The target was the bacterial toxin RelG.

Target sequence: MVLYKILWKKSAEKDLKNIPHKLINRIIEVIDSLSKNPLPPRVRKITGSVNLYRLRIGDYRIIYEVNSNIKNVMIIYIRNRKDVYK

Starting nanobody, numbered sequentially along the chain: EVQLVESGGGVVQPGGSLRLSCAASGFTFSSKGMYWYRQAAGIERELIASIYSIGFIFYADSVKGRFTISRDNSENTMYLQMNSLRAEDTGLYYCVKIEYKDPDDFDGEDYEHWGQGTLVTVSS

In silico complex, binder last:
Amino acid sequence: MVLYKILWKKSAEKDLKNIPHKLINRIIEVIDSLSKNPLPPRVRKITGSVNLYRLRIGDYRIIYEVNSNIKNVMIIYIRNRKDVYK
Amino acid sequence: EVQLVESGGGVVQPGGSLRLSCAASGFTFSSKGMYWYRQAAGIERELIASIYSIGFIFYADSVKGRFTISRDNSENTMYLQMNSLRAEDTGLYYCVKIEYKDPDDFDGEDYEHWGQGTLVTVSS
């Protein structure tokens, strides 16, 4: 089995500070699972992007990039869906 | 089988220090967030600190600046260093790990694995 390396942008790490702590564990576990399968069943590819994807967990959206050539997943940001409205 | 064993509790005077340990087995410790909860008599369990696989750390306001959570992934052990202890810190301290019933159902059920707890008594 080939595992993807999970990398975090500083912006995504900062986003965790704004998330209820009881939800943070779920978000991190979901992100860690991307090392085995970067394209889980509920993922959406972001329209018009090269390799950006979106996962939904409750009211939050995880945006990440997959590079299958080097087996990396880059976590870009984690935002509440209401922040996307604006 | 997930096993969580707390140790390091005891009786201490106000202002004193204790170091709690949680020995974990039965799962990949390095990839999981771990939690310390405490429960005083007649009160709901309180989340007091957490540490995640990426090094992110949370403290409840009631312990911030006095308690330090850490982990040693090579020993599968989480720690809680408790300084400047107060009477209100008296309680049963639990090591907790959350397991998800279906890793692909991101909004699905979870299970909490709790240790047996270690008693901390702060009294003069």

Every structure and binding outcome described here was predicted by computation rather than measured.

## Trial 1: F106L

The swap F106L, in the binder's CDR3 loop, decreased predicted affinity. Phe106 had rested against the target's Val30, Pro40, Leu55 and Ile57, whereas the leucine variant could not be placed reliably. This hydrophobic patch probably suited a broad ring better than a smaller, branched side chain.

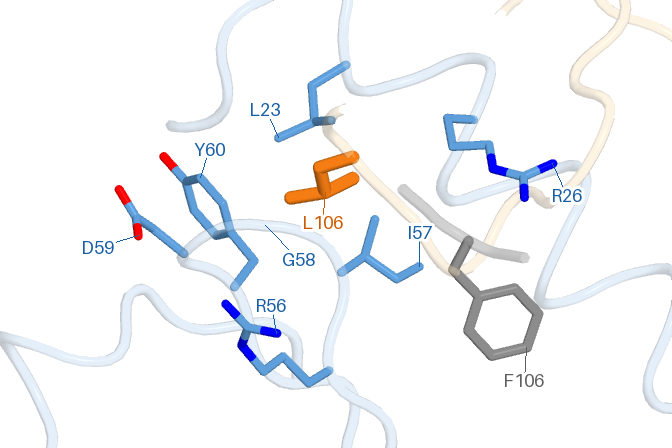
F106L is overlaid on the earlier pose near Arg26 and Ile57, with the old side chain gray, the new one orange and target residues blue. Only one of the repeated predictions is pictured each time, with dashes for its possible hydrogen bonds; the text follows the consensus of the predictions, so the two can differ.

## Trial 2: I54Y + F106Q

I54Y + F106Q was predicted to impair binding. Ile54, in CDR2, had touched the target's Trp8 and Ile28, and no dependable arrangement emerged for the variant. Either added bulk there or a polar glutamine facing the hydrophobic patch could have been responsible. The starting design remained the running best.

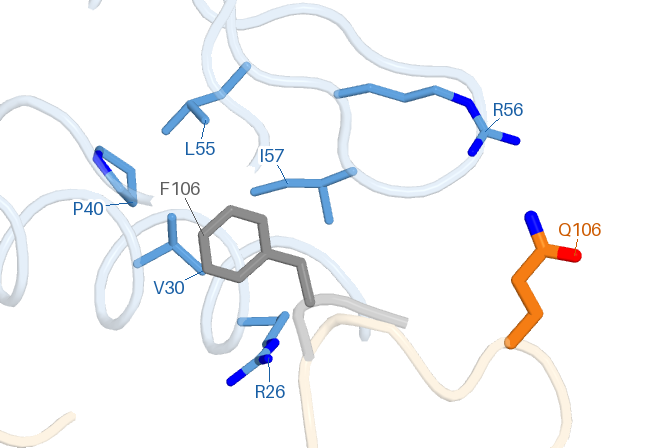
F106Q is overlaid on the earlier pose beside target Val30, Pro40, Leu55 and Ile57.

## Trial 3: D104F + F106P + E109P

D104F + F106P + E109P brought a predicted gain and became the running best. Asp104 had only grazed target Arg42, but Phe104 reached Val30, Pro40, Arg42 and Leu55, largely taking over from the old Phe106. Pro106 lay against target Arg26 and Gly58, while position 109 still made no lasting contact.

The binder's Asp102 and Asp110 also gained salt bridges to target Arg42 and Arg26, respectively. Relocating the ring may have let the loop combine hydrophobic burial with charge pairing, although no swap was isolated.

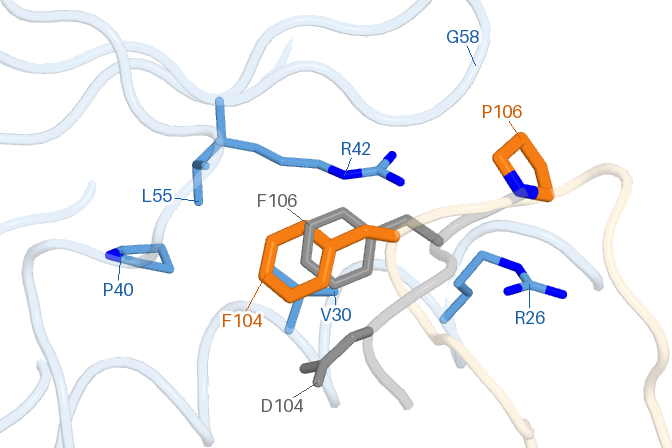
D104F and F106P appear near target Arg26, Val30 and Arg42, with the old binder overlaid on the new pose.

## Trial 4: Y100R + P103G + P106F

With Y100R + P103G + P106F, predicted affinity decreased sharply. Tyr100 in CDR3 had hydrogen-bonded to target Asn25 and the Arg26 backbone, and both prolines had contacted Arg26. The variant's position was uncertain. Losing the tyrosine or loosening the loop might each have contributed.

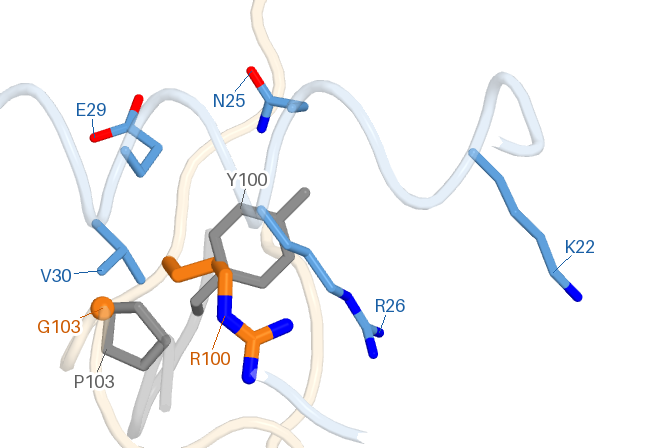
Y100R and P103G are shown with target Asn25, Arg26 and Glu29.

## Trial 5: Y100R

Y100R alone produced a large predicted loss, so it could have accounted for the previous result. Again, no reliable complex emerged. Arginine probably could not reproduce the ring's fit against target Asn25, Arg26 and Glu29, and it would bring positive charge close to Arg26.

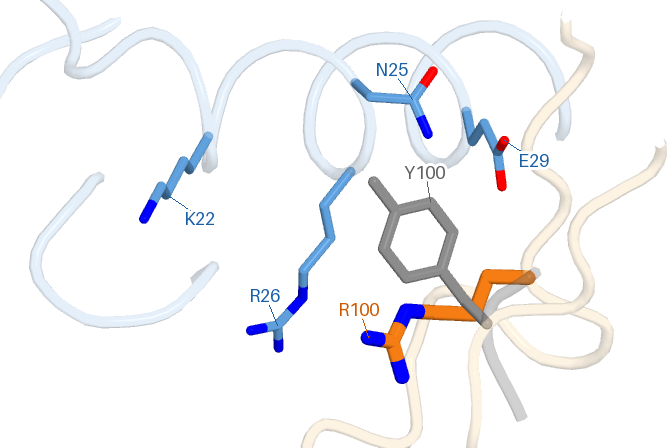
Y100R is shown among target Lys22, Asn25, Arg26 and Glu29.

## Trial 6: F56T + D105L + D110Y

The modelled interface deteriorated with F56T + D105L + D110Y. In CDR2, Phe56 had covered target Leu16 and Ile24, while the smaller Thr56 scarcely reached Leu16. Leu105 kept the backbone hydrogen bond to target Arg26, but neutral Tyr110 could not keep the salt bridge. The binder's Tyr100 also lost its hydrogen bonds, leaving several plausible causes.

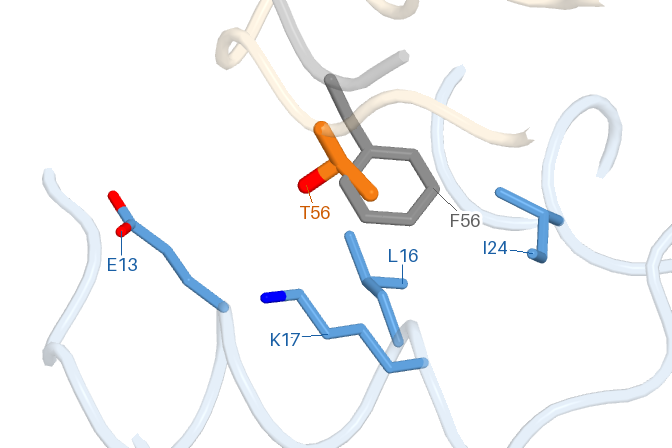
F56T is shown beside target Leu16 and Ile24.

## Trial 7: F56L + I57T

F56L + I57T increased predicted affinity, and both swaps were carried forward. Leu56 kept a hydrophobic contact with target Leu16 but gave up Ile24, and position 57 had no persistent partner before or after. The contacts did not explain the gain.

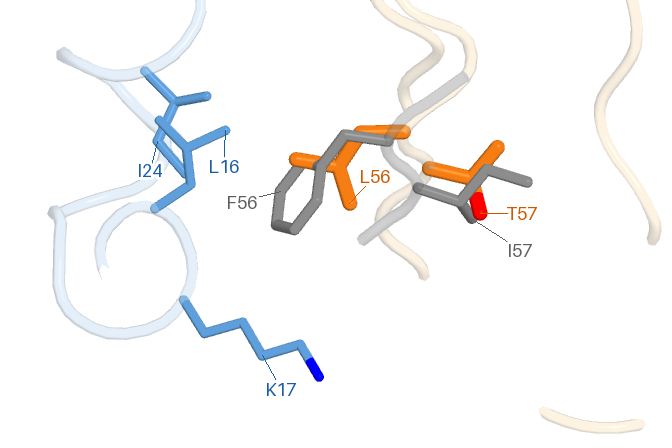
F56L and I57T are shown with target Leu16, Lys17 and Ile24.

## Trial 8: P103L

P103L was predicted to improve binding and joined the running best. Leu103 preserved proline's backbone hydrogen bond to target Arg26 and added contacts with Glu29 and Val30. Its longer nonpolar side chain probably covered more of the target helix, outweighing the packing lost elsewhere in CDR3.

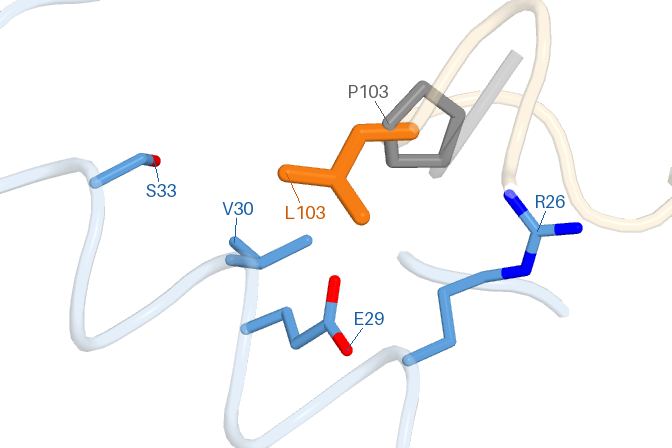
P103L is shown beside target Arg26, Glu29 and Val30.

## Trial 9: F104D + P106F

F104D + P106F, which restored the starting residues, gave a predicted loss. Phe106 reclaimed target Val30, Leu55 and Ile57 from Phe104, but not Pro40. Asp104 merely brushed target Arg42, and the binder's Asp102 lost its salt bridge there. In this loop, the ring seemed better placed at 104.

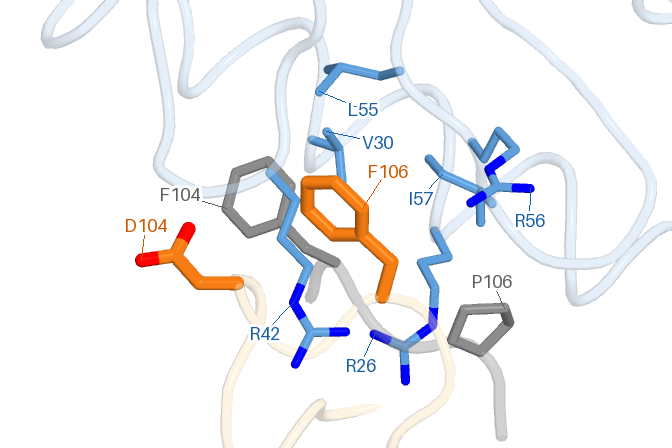
F104D and P106F appear near target Val30, Arg42 and Ile57, with the old binder overlaid on the new pose.

## Trial 10: G33A + Y100F

Predicted affinity decreased with G33A + Y100F. Phe100 still lay against target Arg26 and Glu29 but, lacking a hydroxyl, lost tyrosine's hydrogen bonds. In CDR1, Ala33 touched target Asn25 without the backbone hydrogen bond that Gly33 had made. Both swaps traded polar bonding for simple contact, so either might have been costly.

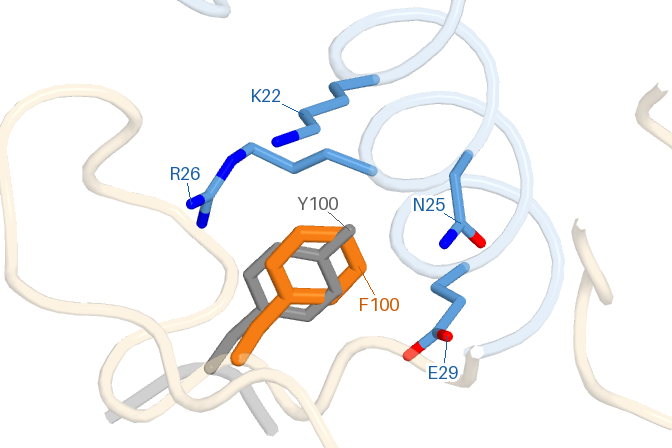
Y100F is shown with target Asn25, Arg26 and Glu29.

## Trial 11: G33A + Y52H

The modelled interface deteriorated greatly with G33A + Y52H. Tyr52 in CDR2 had spanned target Ile24, Asn25 and Ile28, whereas His52 engaged only Ile28. The backbone bond from binder position 33 moved from target Asn25 to Glu29, suggesting that the binder had slipped along the helix.

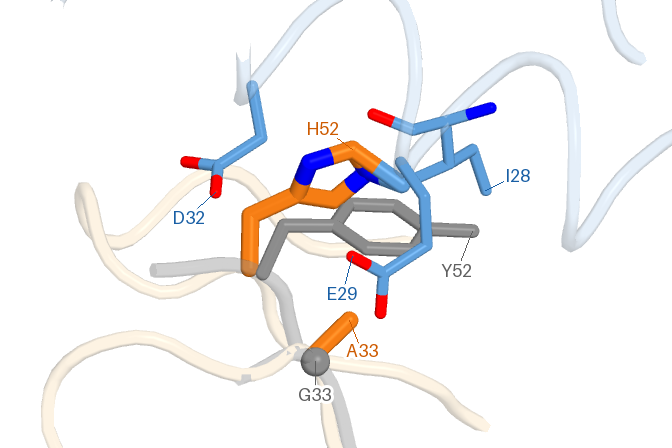
G33A and Y52H appear near target Ile28, Glu29 and Asp32, with the old binder overlaid on the new pose.

## Trial 12: S53A + F104D

S53A + F104D was predicted to impair binding. Ala53 lost serine's hydrogen bond to target Asp32. Asp104 left the hydrophobic patch and paired with target Arg42, but the binder's Asp102 lost its own bridge to that residue. Exchanging salt bridges probably did little to repay the lost burial.

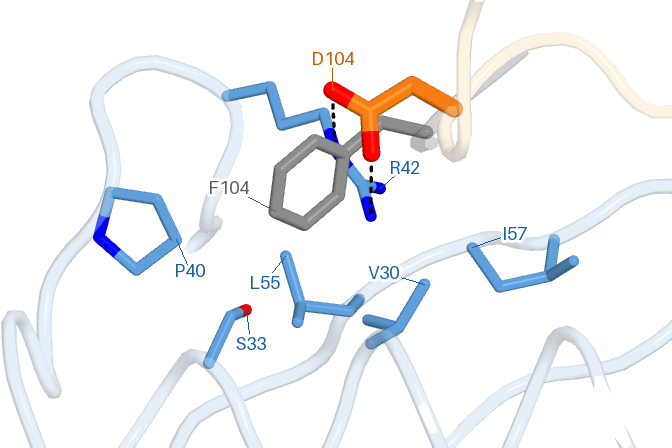
F104D is shown among target Val30, Pro40, Arg42 and Ile57.

## Trial 13: S53G + I54V

S53G + I54V left predicted affinity about the same and was not kept. Val54 preserved isoleucine's contacts with target Trp8 and Ile28. Gly53 lost the hydrogen bond to target Asp32, but the binder's Ser31 formed one instead, perhaps compensating.

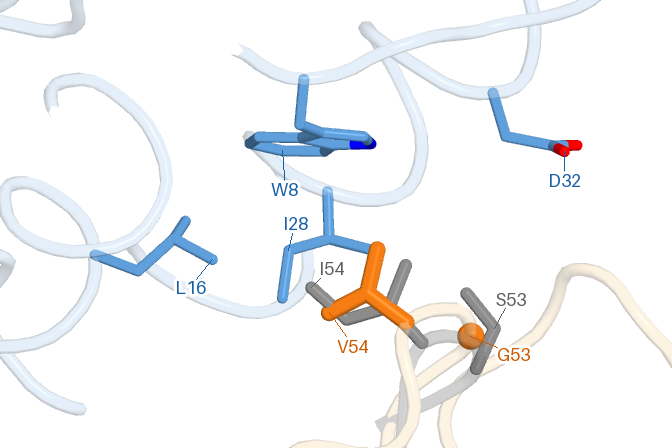
S53G and I54V are shown with target Trp8, Ile28 and Asp32.

## Trial 14: K32Y + I54W

A large predicted loss followed K32Y + I54W, and the variant could not be positioned with confidence. The binder's Lys32 had made only glancing contact with target Glu29, while Ile54 had fitted against Trp8 and Ile28. Tryptophan may have been too bulky there, though its effect was not isolated.

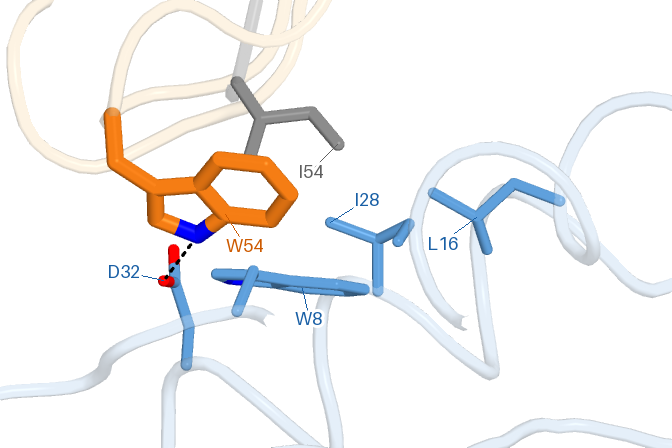
I54W is shown beside target Trp8, Leu16 and Ile28.

## Trial 15: G33A + Y100R + F104D

G33A + Y100R + F104D was predicted to impair binding severely, with no trustworthy placement. The swaps replaced residues bonded to target Asn25 and removed the ring from the hydrophobic patch. Since Y100R had been very damaging alone, the share of the others was unclear.

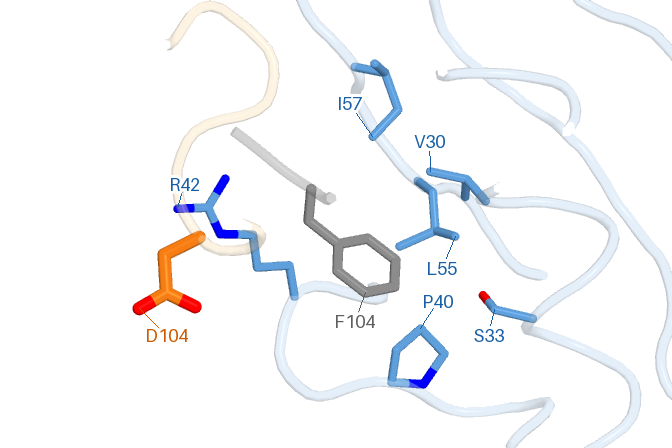
F104D is overlaid on the earlier pose near target Val30, Pro40 and Ile57.

## Trial 16: I54F + P106F

Predicted affinity decreased steeply with I54F + P106F. Phe54 retained target Trp8 and Ile28 and added Ile6, Ile31 and Asp32. Position 106 moved from target Arg26 to Ile57 and Gly58, while the binder's Phe104 lost Ile57 and Asp110 lost its salt bridge. The CDR3 rings may have competed for space, or Phe54 may have displaced the binder despite its wider reach.

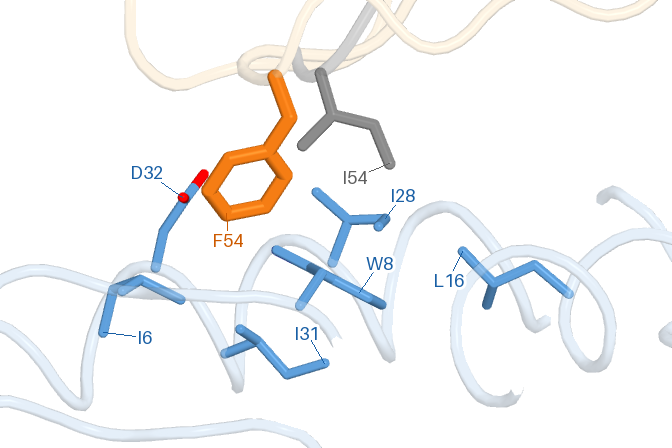
I54F is shown among target Ile6, Trp8, Ile28 and Ile31.

## Trial 17: F58Y + G108A

The modelled interface improved with F58Y + G108A, which became the running best. Neither position had held a steady contact before. Now Tyr58 in CDR2 leaned on target His21, and Ala108 in CDR3 skimmed target Arg26. The new ring contact or a less flexible loop could have helped.

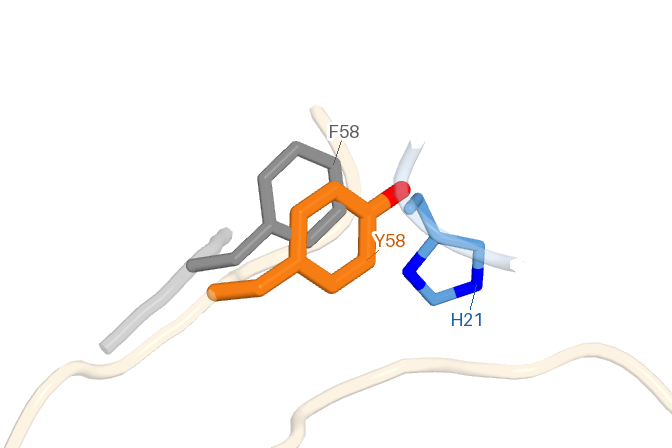
F58Y is shown beside target His21.

## Trial 18: Y100M + F104D + P106F

Y100M + F104D + P106F caused a large predicted loss and left the binding geometry unresolved. Methionine lacked the ring and hydroxyl that Tyr100 had presented to target Asn25, Arg26 and Glu29. This probably compounded the other swaps, which had already been unfavorable as a pair.

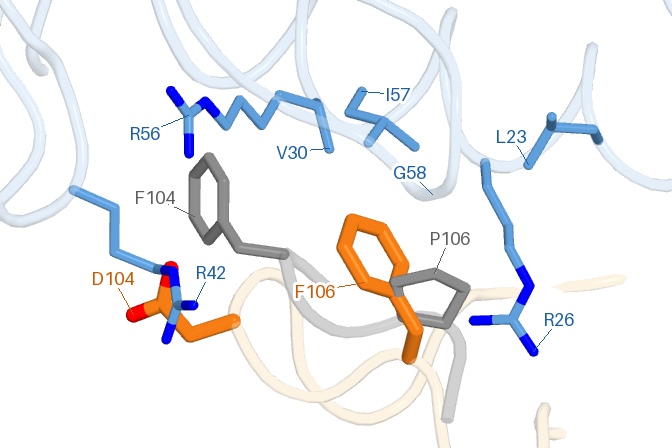
F104D and P106F are shown with target Arg26, Val30, Arg42 and Ile57.

## Trial 19: P106I + D110E

With P106I + D110E, predicted affinity was essentially unchanged, and the running best stood. Ile106 retained target Leu23 and Gly58 but not Arg26 or Ile57. Glu110 maintained the salt bridge to target Arg26, suggesting that charge mattered more there than length.

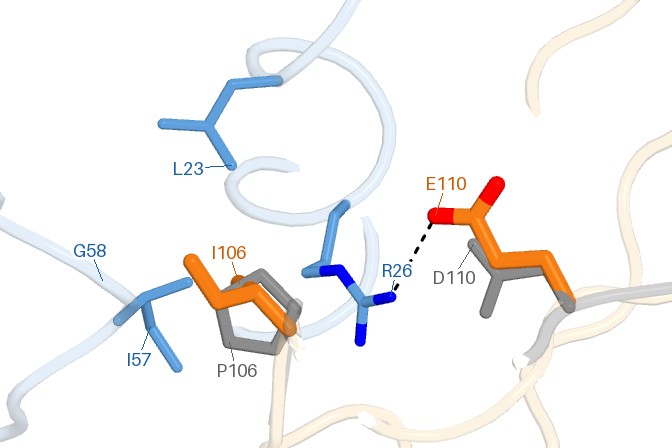
P106I and D110E are shown with target Leu23, Arg26 and Gly58.

## The overall best design

The design from trial 17 was best overall, with a confidently modelled interface and a large predicted gain over the start. It carried F56L + I57T + F58Y + P103L + D104F + F106P + G108A + E109P.

Final sequence: EVQLVESGGGVVQPGGSLRLSCAASGFTFSSKGMYWYRQAAGIERELIASIYSIGLTYYADSVKGRFTISRDNSENTMYLQMNSLRAEDTGLYYCVKIEYKDLFDPDAPDYEHWGQGTLVTVSS

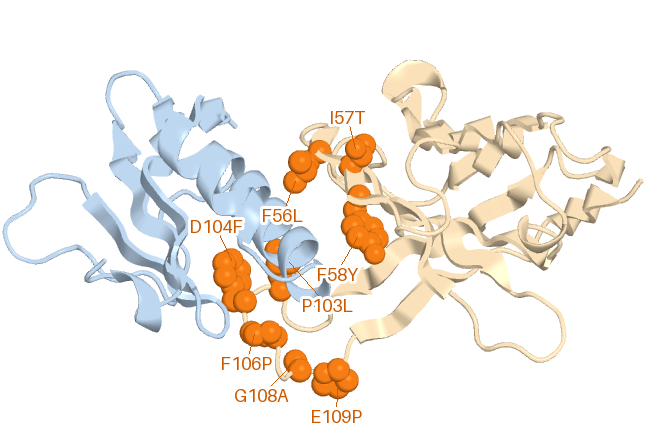
The final complex shows the target in pale blue and the binder in pale orange, with changed side chains as orange spheres.

The predictions favored a binder that gripped the target helix around Asn25 and Arg26 while covering the adjacent hydrophobic patch. In CDR3, this meant tyrosine at 100 for packing and hydrogen bonds, leucine at 103, and phenylalanine at 104 against target Val30, Pro40 and Ile57. Proline or isoleucine suited 106, while an acidic residue at 110 joined the loop backbone in holding target Arg26.

Elsewhere on the binder, the favored designs had glycine at 33, tyrosines at 52 and 58, and modest aliphatic side chains at 54 and 56. The clearest swap to avoid was Y100R, followed by removing the CDR3 phenylalanine without supplying another. On the less direct evidence of combined swaps, the predictions also disfavored alanine at 33, histidine at 52, aromatic residues at 54, aspartate at 104 and a second phenylalanine at 106.